# A helical minibinder against a Mesorhizobium DUF4258 protein

The target, a DUF4258 domain-containing protein from Mesorhizobium: MVRGCDWPKGQATEEIRAIARSDSLTISYKRHAIERIAERNIIMGDVLYVLKTGFVHMEPMETTRAAYKKYAMEGLCPNGGNRTLRVIVVPEKAAVFLKIVSVMWVDEVSTRAGTLNGEDDE

The starting binder, 94 residues long: QVSEEEKNVIKLKKEFIKLLKVSKGESPKKLIKDFINLILNVPGSFKRKIKFLILFLRYLKENGYDVSEKEIKDVFKTLRKKAKKYEKKEKEDQ

Predicted starting complex, target first:
Amino acid sequence: MVRGCDWPKGQATEEIRAIARSDSLTISYKRHAIERIAERNIIMGDVLYVLKTGFVHMEPMETTRAAYKKYAMEGLCPNGGNRTLRVIVVPEKAAVFLKIVSVMWVDEVSTRAGTLNGEDDE
Amino acid sequence: QVSEEEKNVIKLKKEFIKLLKVSKGESPKKLIKDFINLILNVPGSFKRKIKFLILFLRYLKENGYDVSEKEIKDVFKTLRKKAKKYEKKEKEDQ
């Protein structure tokens, strides 16, 4: 089994950007994430933009699979105006693979407290 | 009748098309790679994914992107390759 990535937040920024910019990248979105993108008027191109250019400001979070961590990749995006987009991602560096667990506008997080923890790992 | 999953697919397709209009300076190669990653996440058979890819390539040409015949051939090979990787990763998550 290929283990997930366990990076401190500063390293995670550069590692996730590198994976997102790779020609070999494969992205999987959880169905819940696709539904949230539609509901929140988020453009999937902006999700990709944030994965390539964003920052990890928060500490990594656990998943239901102990070998894997979730990261909150955040940034401005071309169609987001002044709003910060947050993309919750589980990277696999060796596989050049990103799994998108959830997506949200940071200014809406107080309305959806706890969305970073585990609820989409099923 | 249109299912909720089909409505979500149509909405995501429209949203990606909006981004293409904003990103007119991007190379067709980069945009096509992003298309493929989007299509792999659309519910449906591989034949349906091929149909979506054809639709997006036509959309690119209609919006002034220069997509060569060689690029079109390579794109279908890329779709098959990434679909196999996607399926492998989905099985590993189960």
């Amino acid at each position: 089994m290929v283990r997930g990535c366990d990076w401190p937040k500063g390293q995670a920024t550069e590692e996730i950007r590198a994976i997102a910019r790779s020609d070999s990248l494969t992205i999987s979105y959880k169905r819940h994430a696709i539904e949230r993108i539609a509901e929140r008027n988020i453009i999937m191109g902006d999700v990709l933009y944030v994965l390539k250019t964003g920052f990890v400001h928060m500490e990594p979070m656990e998943t239901t699979r102990a070998a894997y961590k979730k990261y909150a990749m955040e940034g401005l995006c071309p169609n987001g105006g002044n709003r910060t987009l947050r993309v919750i991602v589980v990277p696999e560096k060796a596989a050049v693979f990103l799994k998108i667990v959830s997506v949200m506008w940071v200014d809406e997080v107080s309305t959806r407290a706890g969305t970073l923890n585990g609820e989409d790992d099923e | 009748q249109v299912s909720e999953e089909e409505k979500n697919v149509i909405k995501l397709k429209k949203e990606f098309i909006k981004l293409l209009k904003v990103s007119k300076g991007e190379s067709p190669k980069k945009l096509i790679k992003d298309f493929i990653n989007l299509i792999l996440n659309v519910p449906g058979s591989f034949k349906r994914k091929i149909k979506f890819l054809i639709l997006f390539l036509r959309y690119l040409k209609e919006n002034g992107y220069d997509v060569s015949e060689k690029e079109i051939k390579d794109v279908f090979k890329t779709l098959r390759k990434k679909a196999k990787k996607y399926e492998k990763k989905e099985k590993e998550d189960q």

The site on the target spans a loop and strand from D23 to Y29, the mostly helical stretch from I43 to K52, the loop residues P78 and N79, and residues between E92 and K99. Every structure and every effect on binding described here is a computed prediction, not a measurement.

Swapped positions always belong to the binder, and the residues they touch belong to the target. The starting design is the first running best. The calculation cannot place it confidently on the target, so its residues have no dependable contacts.

## Positions along helices 1, 2 and 4

The first variant swaps E to Q at position 15 in helix 1 and N to P at position 41 in helix 2. It ranks about level with the start, which stays the running best. Q15 lies against target I43 and M44 and hydrogen-bonds to the M44 backbone, while P41 rests on S28 and Y29. These contacts bring no net gain.

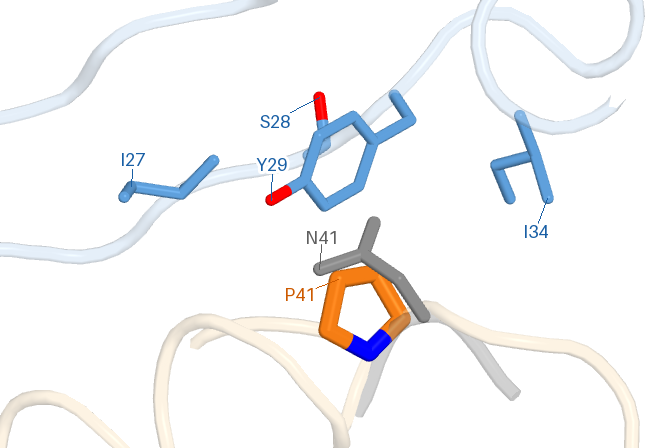
N to P at position 41 near target I27, S28, Y29 and I34, with the old side chain in gray, the new in orange and target residues in blue. Each close-up shows one of several predicted models, with close polar atoms joined by dashes; some don't hold up in repeat predictions, and the text doesn't count them.

L to I at position 12 moves a side-chain branch closer to the backbone of helix 1. The variant ranks lower. Its placement is still uncertain, so contacts cannot say why.

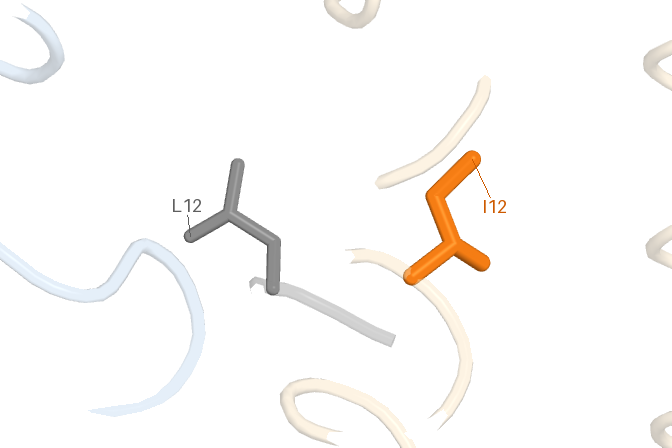
L to I at position 12, with no target residue near enough to draw.

Two polar residues in helix 2 become more hydrophobic: N to L at position 37 and N to Y at position 41. The calculation disfavors the pair. No reliable pose emerges, and the two effects cannot be separated.

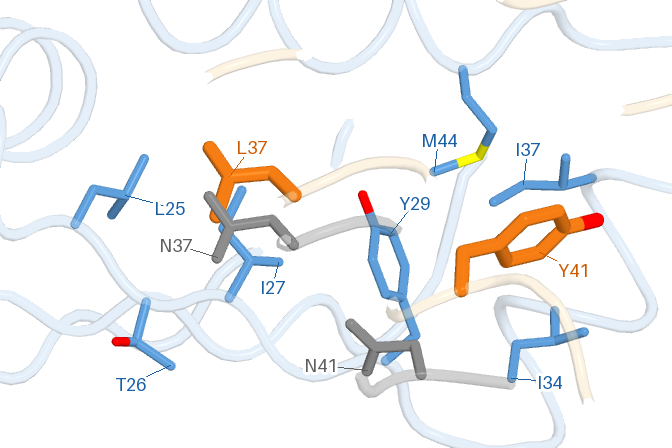
N to L at position 37 and N to Y at position 41, near target L25, T26, I27, Y29 and M44.

E to D at position 5 shortens an acid in helix 1, and K to E at position 89 reverses a charge in helix 4. This variant ranks below the start, again without a trustworthy interface to explain it.

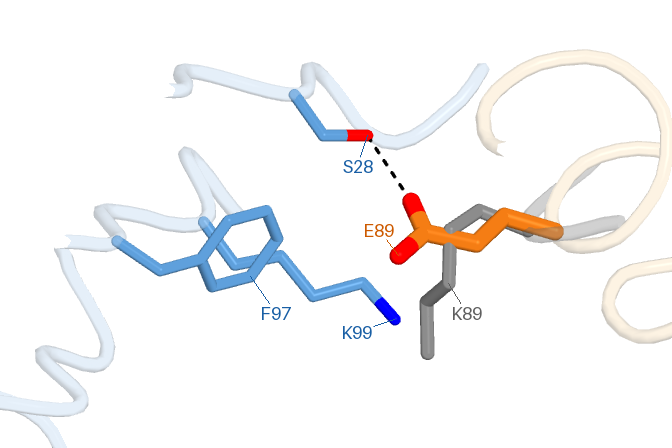
K to E at position 89, near target S28, F97 and K99.

Larger side chains enter with L to Y at position 12 and N to R at position 37. The result ranks lower, and the binder's position remains unresolved.

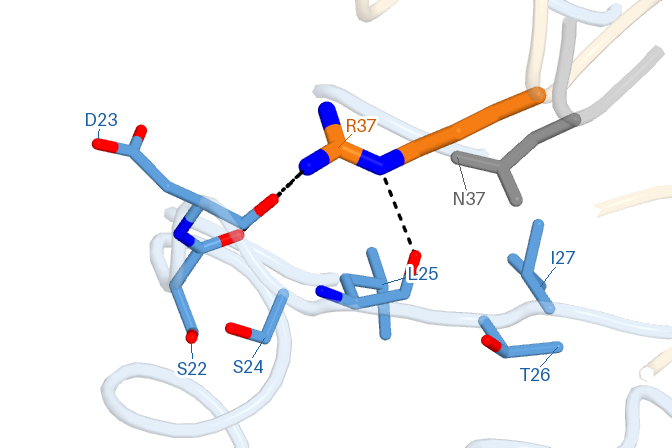
N to R at position 37, beside target S22 through I27.

D to S at position 34 removes a negative charge from helix 2. The swap is disfavored by the calculation. The acid may be useful, though there is no settled pose to show a partner.

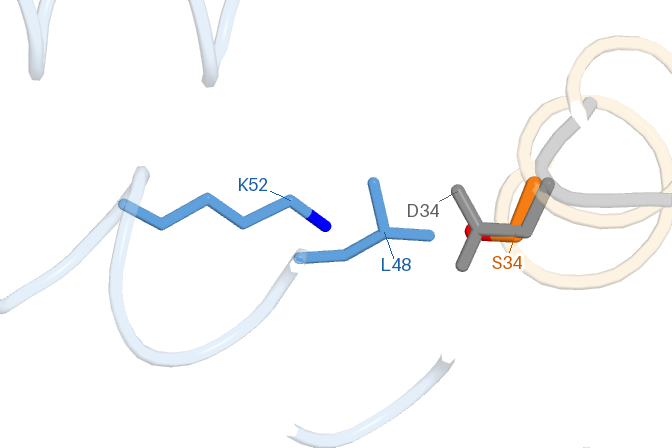
D to S at position 34, near target L48 and K52.

V to I at position 22 in helix 1 comes with D to A at position 34. Together they rank lower and leave the pose in doubt. Losing D34 is common to this variant and the previous one, but I22 may contribute too.

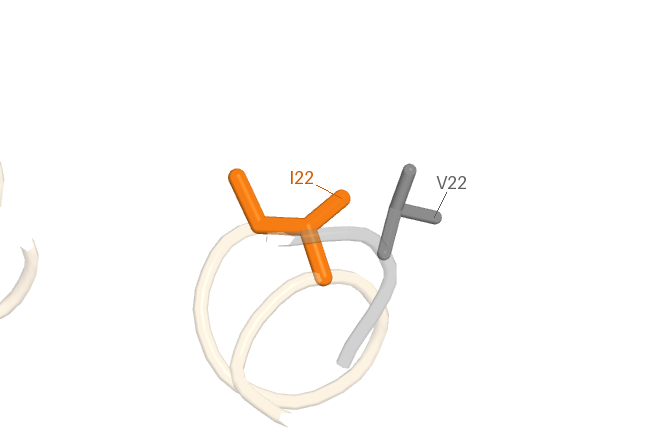
V to I at position 22, with no target residue within drawing range.

## The face of helix 1

Two lysines change: K to D at position 18 and K to R at position 21. The variant ranks higher and becomes the running best. The binder now has a defined pose, with D18 against target I43 and R21 just grazing N79. Removing the long, positive side chain at 18 may let the helix approach, although neither swap is tested alone.

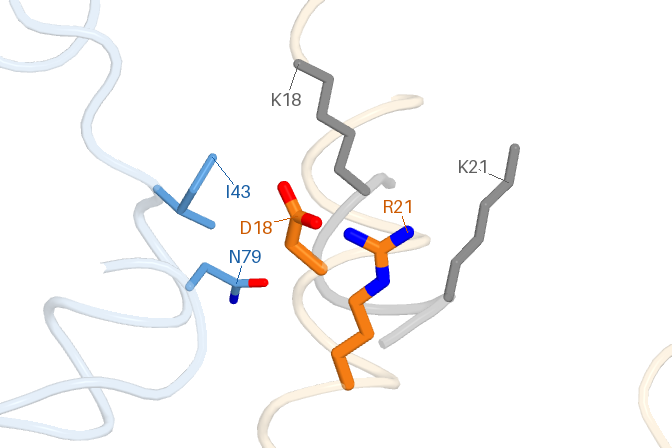
K to D at position 18 and K to R at position 21, with target I43 and N79.

Next come D to Y at position 18, which touches I43, and S to R at position 23, which has no consistent partner. The calculation strongly favors this variant, and both swaps are carried forward. Y18 spreads across target I43, G45, D46 and N79, hydrogen-bonding to D46 and to the G45 backbone. R23 lands near the like charge of K52, and binder K85 gains a hydrogen bond to T26. The tyrosine is the likelier source of the gain: glycine leaves room for a flat ring, and the hydroxyl can serve polar groups nearby.

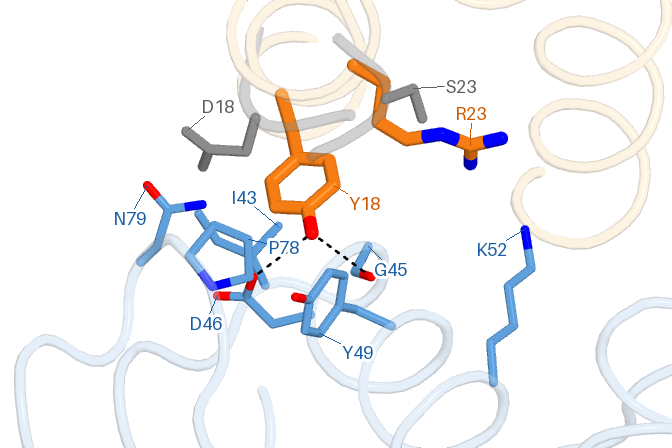
D to Y at position 18 and S to R at position 23, with target I43, G45, D46, Y49, K52, P78 and N79.

E to Q at position 15 is now tried alone. In the running best, E15 lies on target I43 and M44 and hydrogen-bonds to the backbone of M44 and G45. The variant ranks far lower, and the pose is no longer dependable. A carboxylate suits the exposed backbone NH groups at the start of a helix, and a neutral amide probably caps them less well. The earlier Q15 variant, which also carried P41, had no established interface to lose.

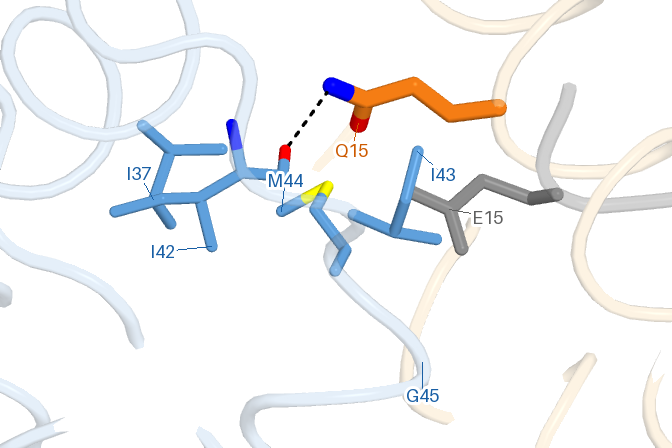
E to Q at position 15, with target I37, I42, I43, M44 and G45.

R to G at position 23 removes the positive charge near target K52. It ranks lower. G23 has no lasting contact and the pose shifts: binder E26 gains a salt bridge to K52, while binder K82 and K85 lose hydrogen bonds to L25 and T26. Glycine may loosen helix 1 enough to outweigh any relief from repulsion.

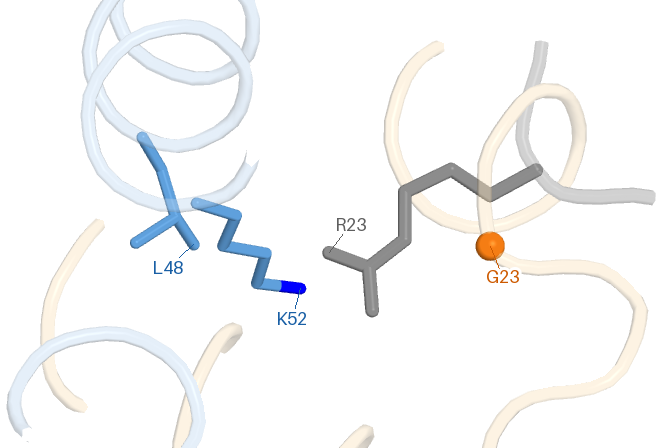
R to G at position 23, with target L48 and K52.

## The face of helix 2

N to G at position 37 removes a side chain that hydrogen-bonds to the backbone of target L25 and I27. The calculation heavily disfavors it and can no longer place the binder with confidence. Glycine likely leaves a gap against the strand and also weakens the helix.

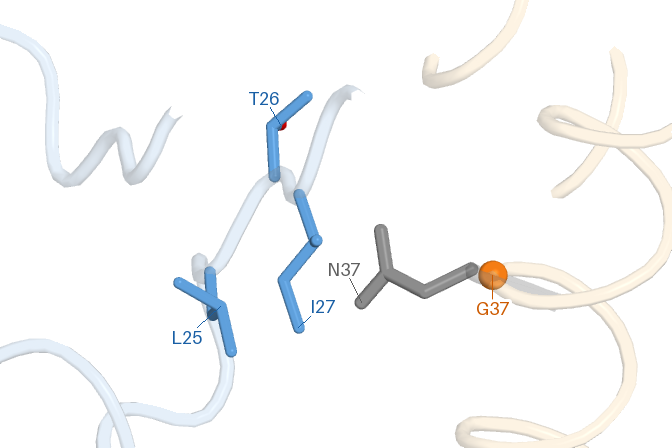
N to G at position 37, with target L25, T26 and I27.

L to I at position 38 reshapes a side chain resting on target M44. This ranks higher and is the new running best. I38 keeps M44 and also reaches L48, suggesting a better fit to this hydrophobic patch. Nearby, binder N37 trades its hydrogen bond to I27 for packing, and binder K33 picks up hydrogen bonds to the backbone of A20 and R21.

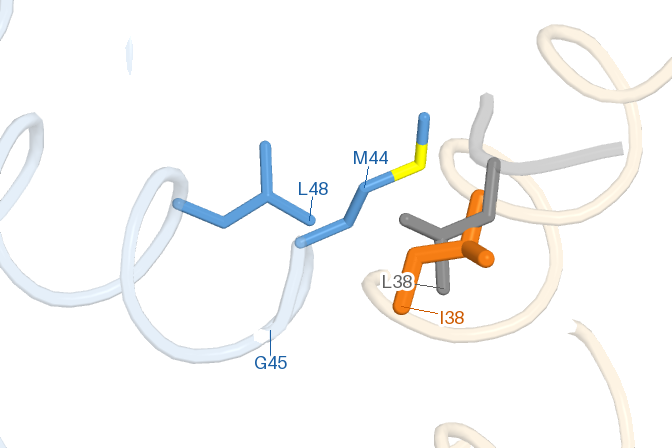
L to I at position 38, with target M44, G45 and L48.

N to V at position 37, now lying against target I27, is paired with E to V at position 90, which has no regular contact. The pair is favored by the calculation and carried forward. V37 bridges I27 and L48, while V90 only brushes S28. Binder K33 forms a salt bridge with D23, and binder I38 settles against G45. V37 plausibly matters more, filling a hydrophobic space with a compact side chain. Leucine and arginine may have been too large here, but they were tried with other swaps in an unplaced binder.

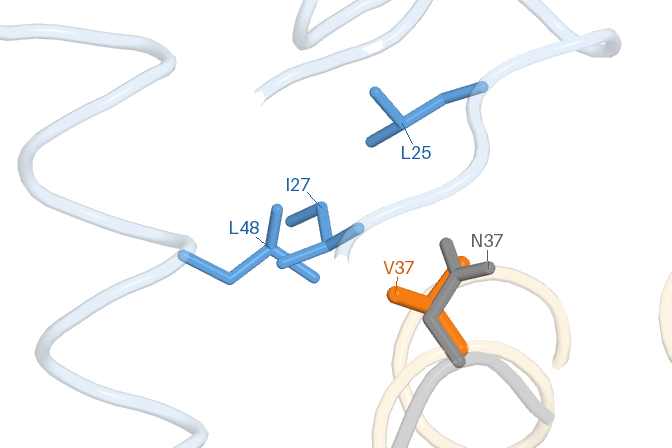
N to V at position 37, with target L25, I27 and L48.

## Contacts across the width of the site

Y to S at position 18 removes the ring covering target I43, G45, D46 and N79, and K to R at position 33 alters the partner of D23. The variant ranks lower. S18 offers only a hydrogen bond to N79. R33 keeps the salt bridge but comes close to the positive K52. Lost ring packing is the likely main cost, with repulsion possibly adding to it.

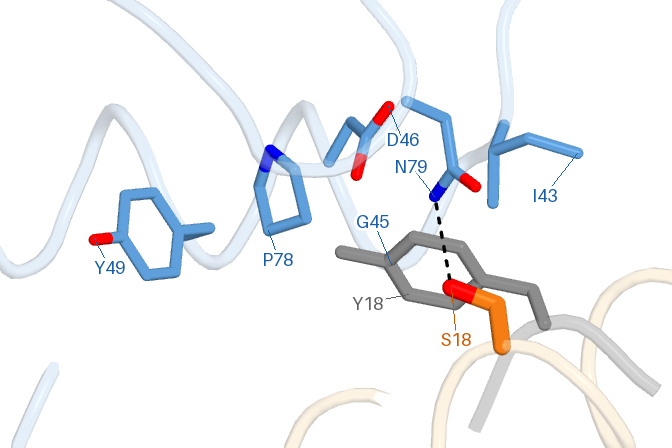
Y to S at position 18, with target I43, G45, D46, Y49, P78 and N79.

Y to H at position 18 puts a smaller ring on the same patch, alongside E to F at position 26, a loop residue that skims target Y49. This ranks much lower. H18 still touches I43, G45 and D46 and hydrogen-bonds to D46, but loses N79 and the backbone hydrogen bonds. F26 finds no steady partner. Since serine loses more contacts yet its variant falls less, F26 may share the cost.

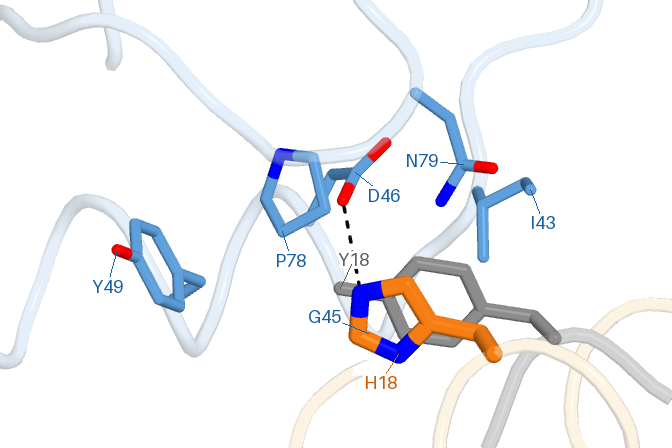
Y to H at position 18, with target I43, G45, D46, Y49, P78 and N79.

Two basic residues are swapped: R to L at position 23, which now rests on target P78, and K to L at position 85, which lies on T26 and hydrogen-bonds to the backbone of S24, A95 and V96. The calculation disfavors this by a wide margin. L23 makes no lasting contact, L85 hardly reaches T26, and binder Y18 loses its hydrogen bonds to D46. Leucine cannot replace a lysine's amino group among backbone carbonyls, which probably explains part of the drop.

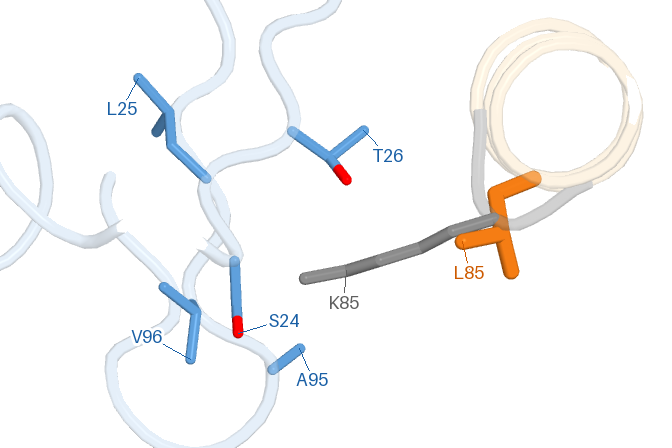
K to L at position 85, with target S24, L25, T26, A95 and V96.

K to R at position 14 enlarges a helix 1 residue that only just meets target I43. It ranks lower. R14 packs against I43 and hydrogen-bonds to the backbone of target N41, but binder K85 loses its contacts with T26 and A95. The local gain may come at the price of a poorer fit across the site.

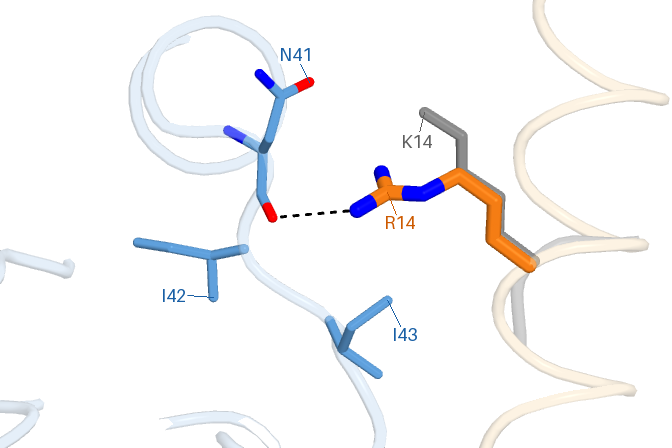
K to R at position 14, with target N41, I42 and I43.

D to E at position 34 lengthens an acid that touches target L48 and pairs with K52, while I to K at position 38 replaces the residue on M44 and G45. The variant ranks far below the running best and has no reliable pose. Forcing a charge into a hydrophobic patch is the likely problem, though the longer acid could also fit poorly.

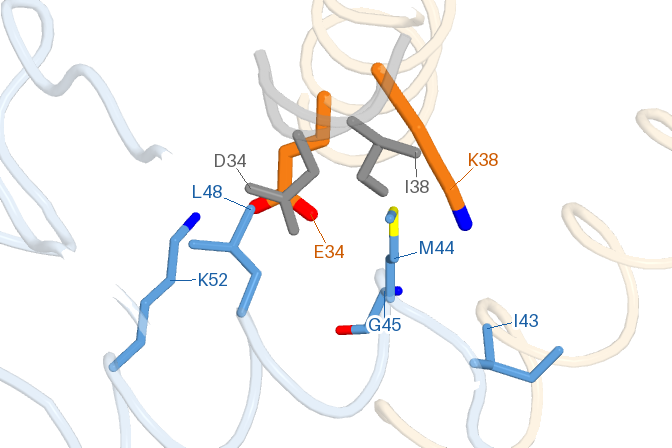
D to E at position 34 and I to K at position 38, overlaid on the earlier pose with target I43, M44, G45, L48 and K52.

## What this target wants from a binder

The overall best is the variant that introduces V37 and V90, and it also carries Y18, R21, R23 and I38. It ranks far higher than the start and has a confidently predicted interface.

Its sequence: QVSEEEKNVIKLKKEFIYLLRVRKGESPKKLIKDFIVIILNVPGSFKRKIKFLILFLRYLKENGYDVSEKEIKDVFKTLRKKAKKYEKKVKEDQ

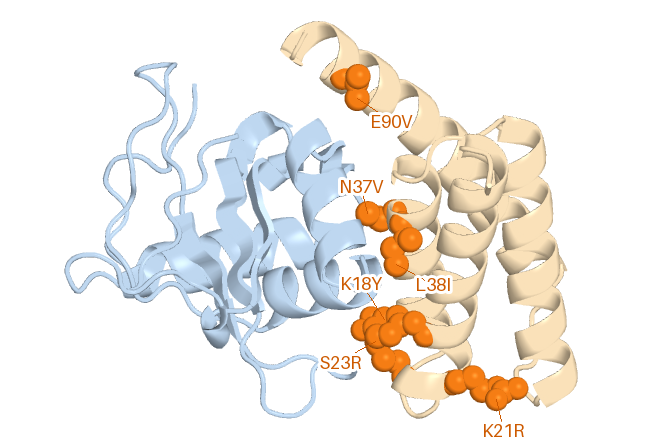
The final complex, with the target in pale blue, the binder in pale orange and side chains that differ from the start as orange spheres.

On binder helix 1, the predictions favor glutamate at 15, against the backbone of target M44 and G45, and tyrosine at 18, lying over I43, G45, D46 and N79. Arginine at 23, beside target P78, is preferred to glycine.

On helix 2, they favor compact, branched hydrophobic residues, V37 and I38, against target I27, M44, G45 and L48. Charged binder residues flank this core, with K33 pairing with target D23 and D34 with target K52. Every variant that replaces D34 ranks lower.

On helix 4, the modelled interface uses binder K82 and K85 to reach target backbone around D23 to L25, A95 and V96. Binder Y86 covers T26 to S28, and binder K89 pairs with E92, although these roles rest on contacts and on no isolated swap.

The predictions argue against neutralizing 15, putting glycine at 23 or 37, and using arginine at 14. With less certainty, because the swaps come in pairs, they also argue against a smaller residue at 18, a charge at 38 and a hydrophobic residue at 85.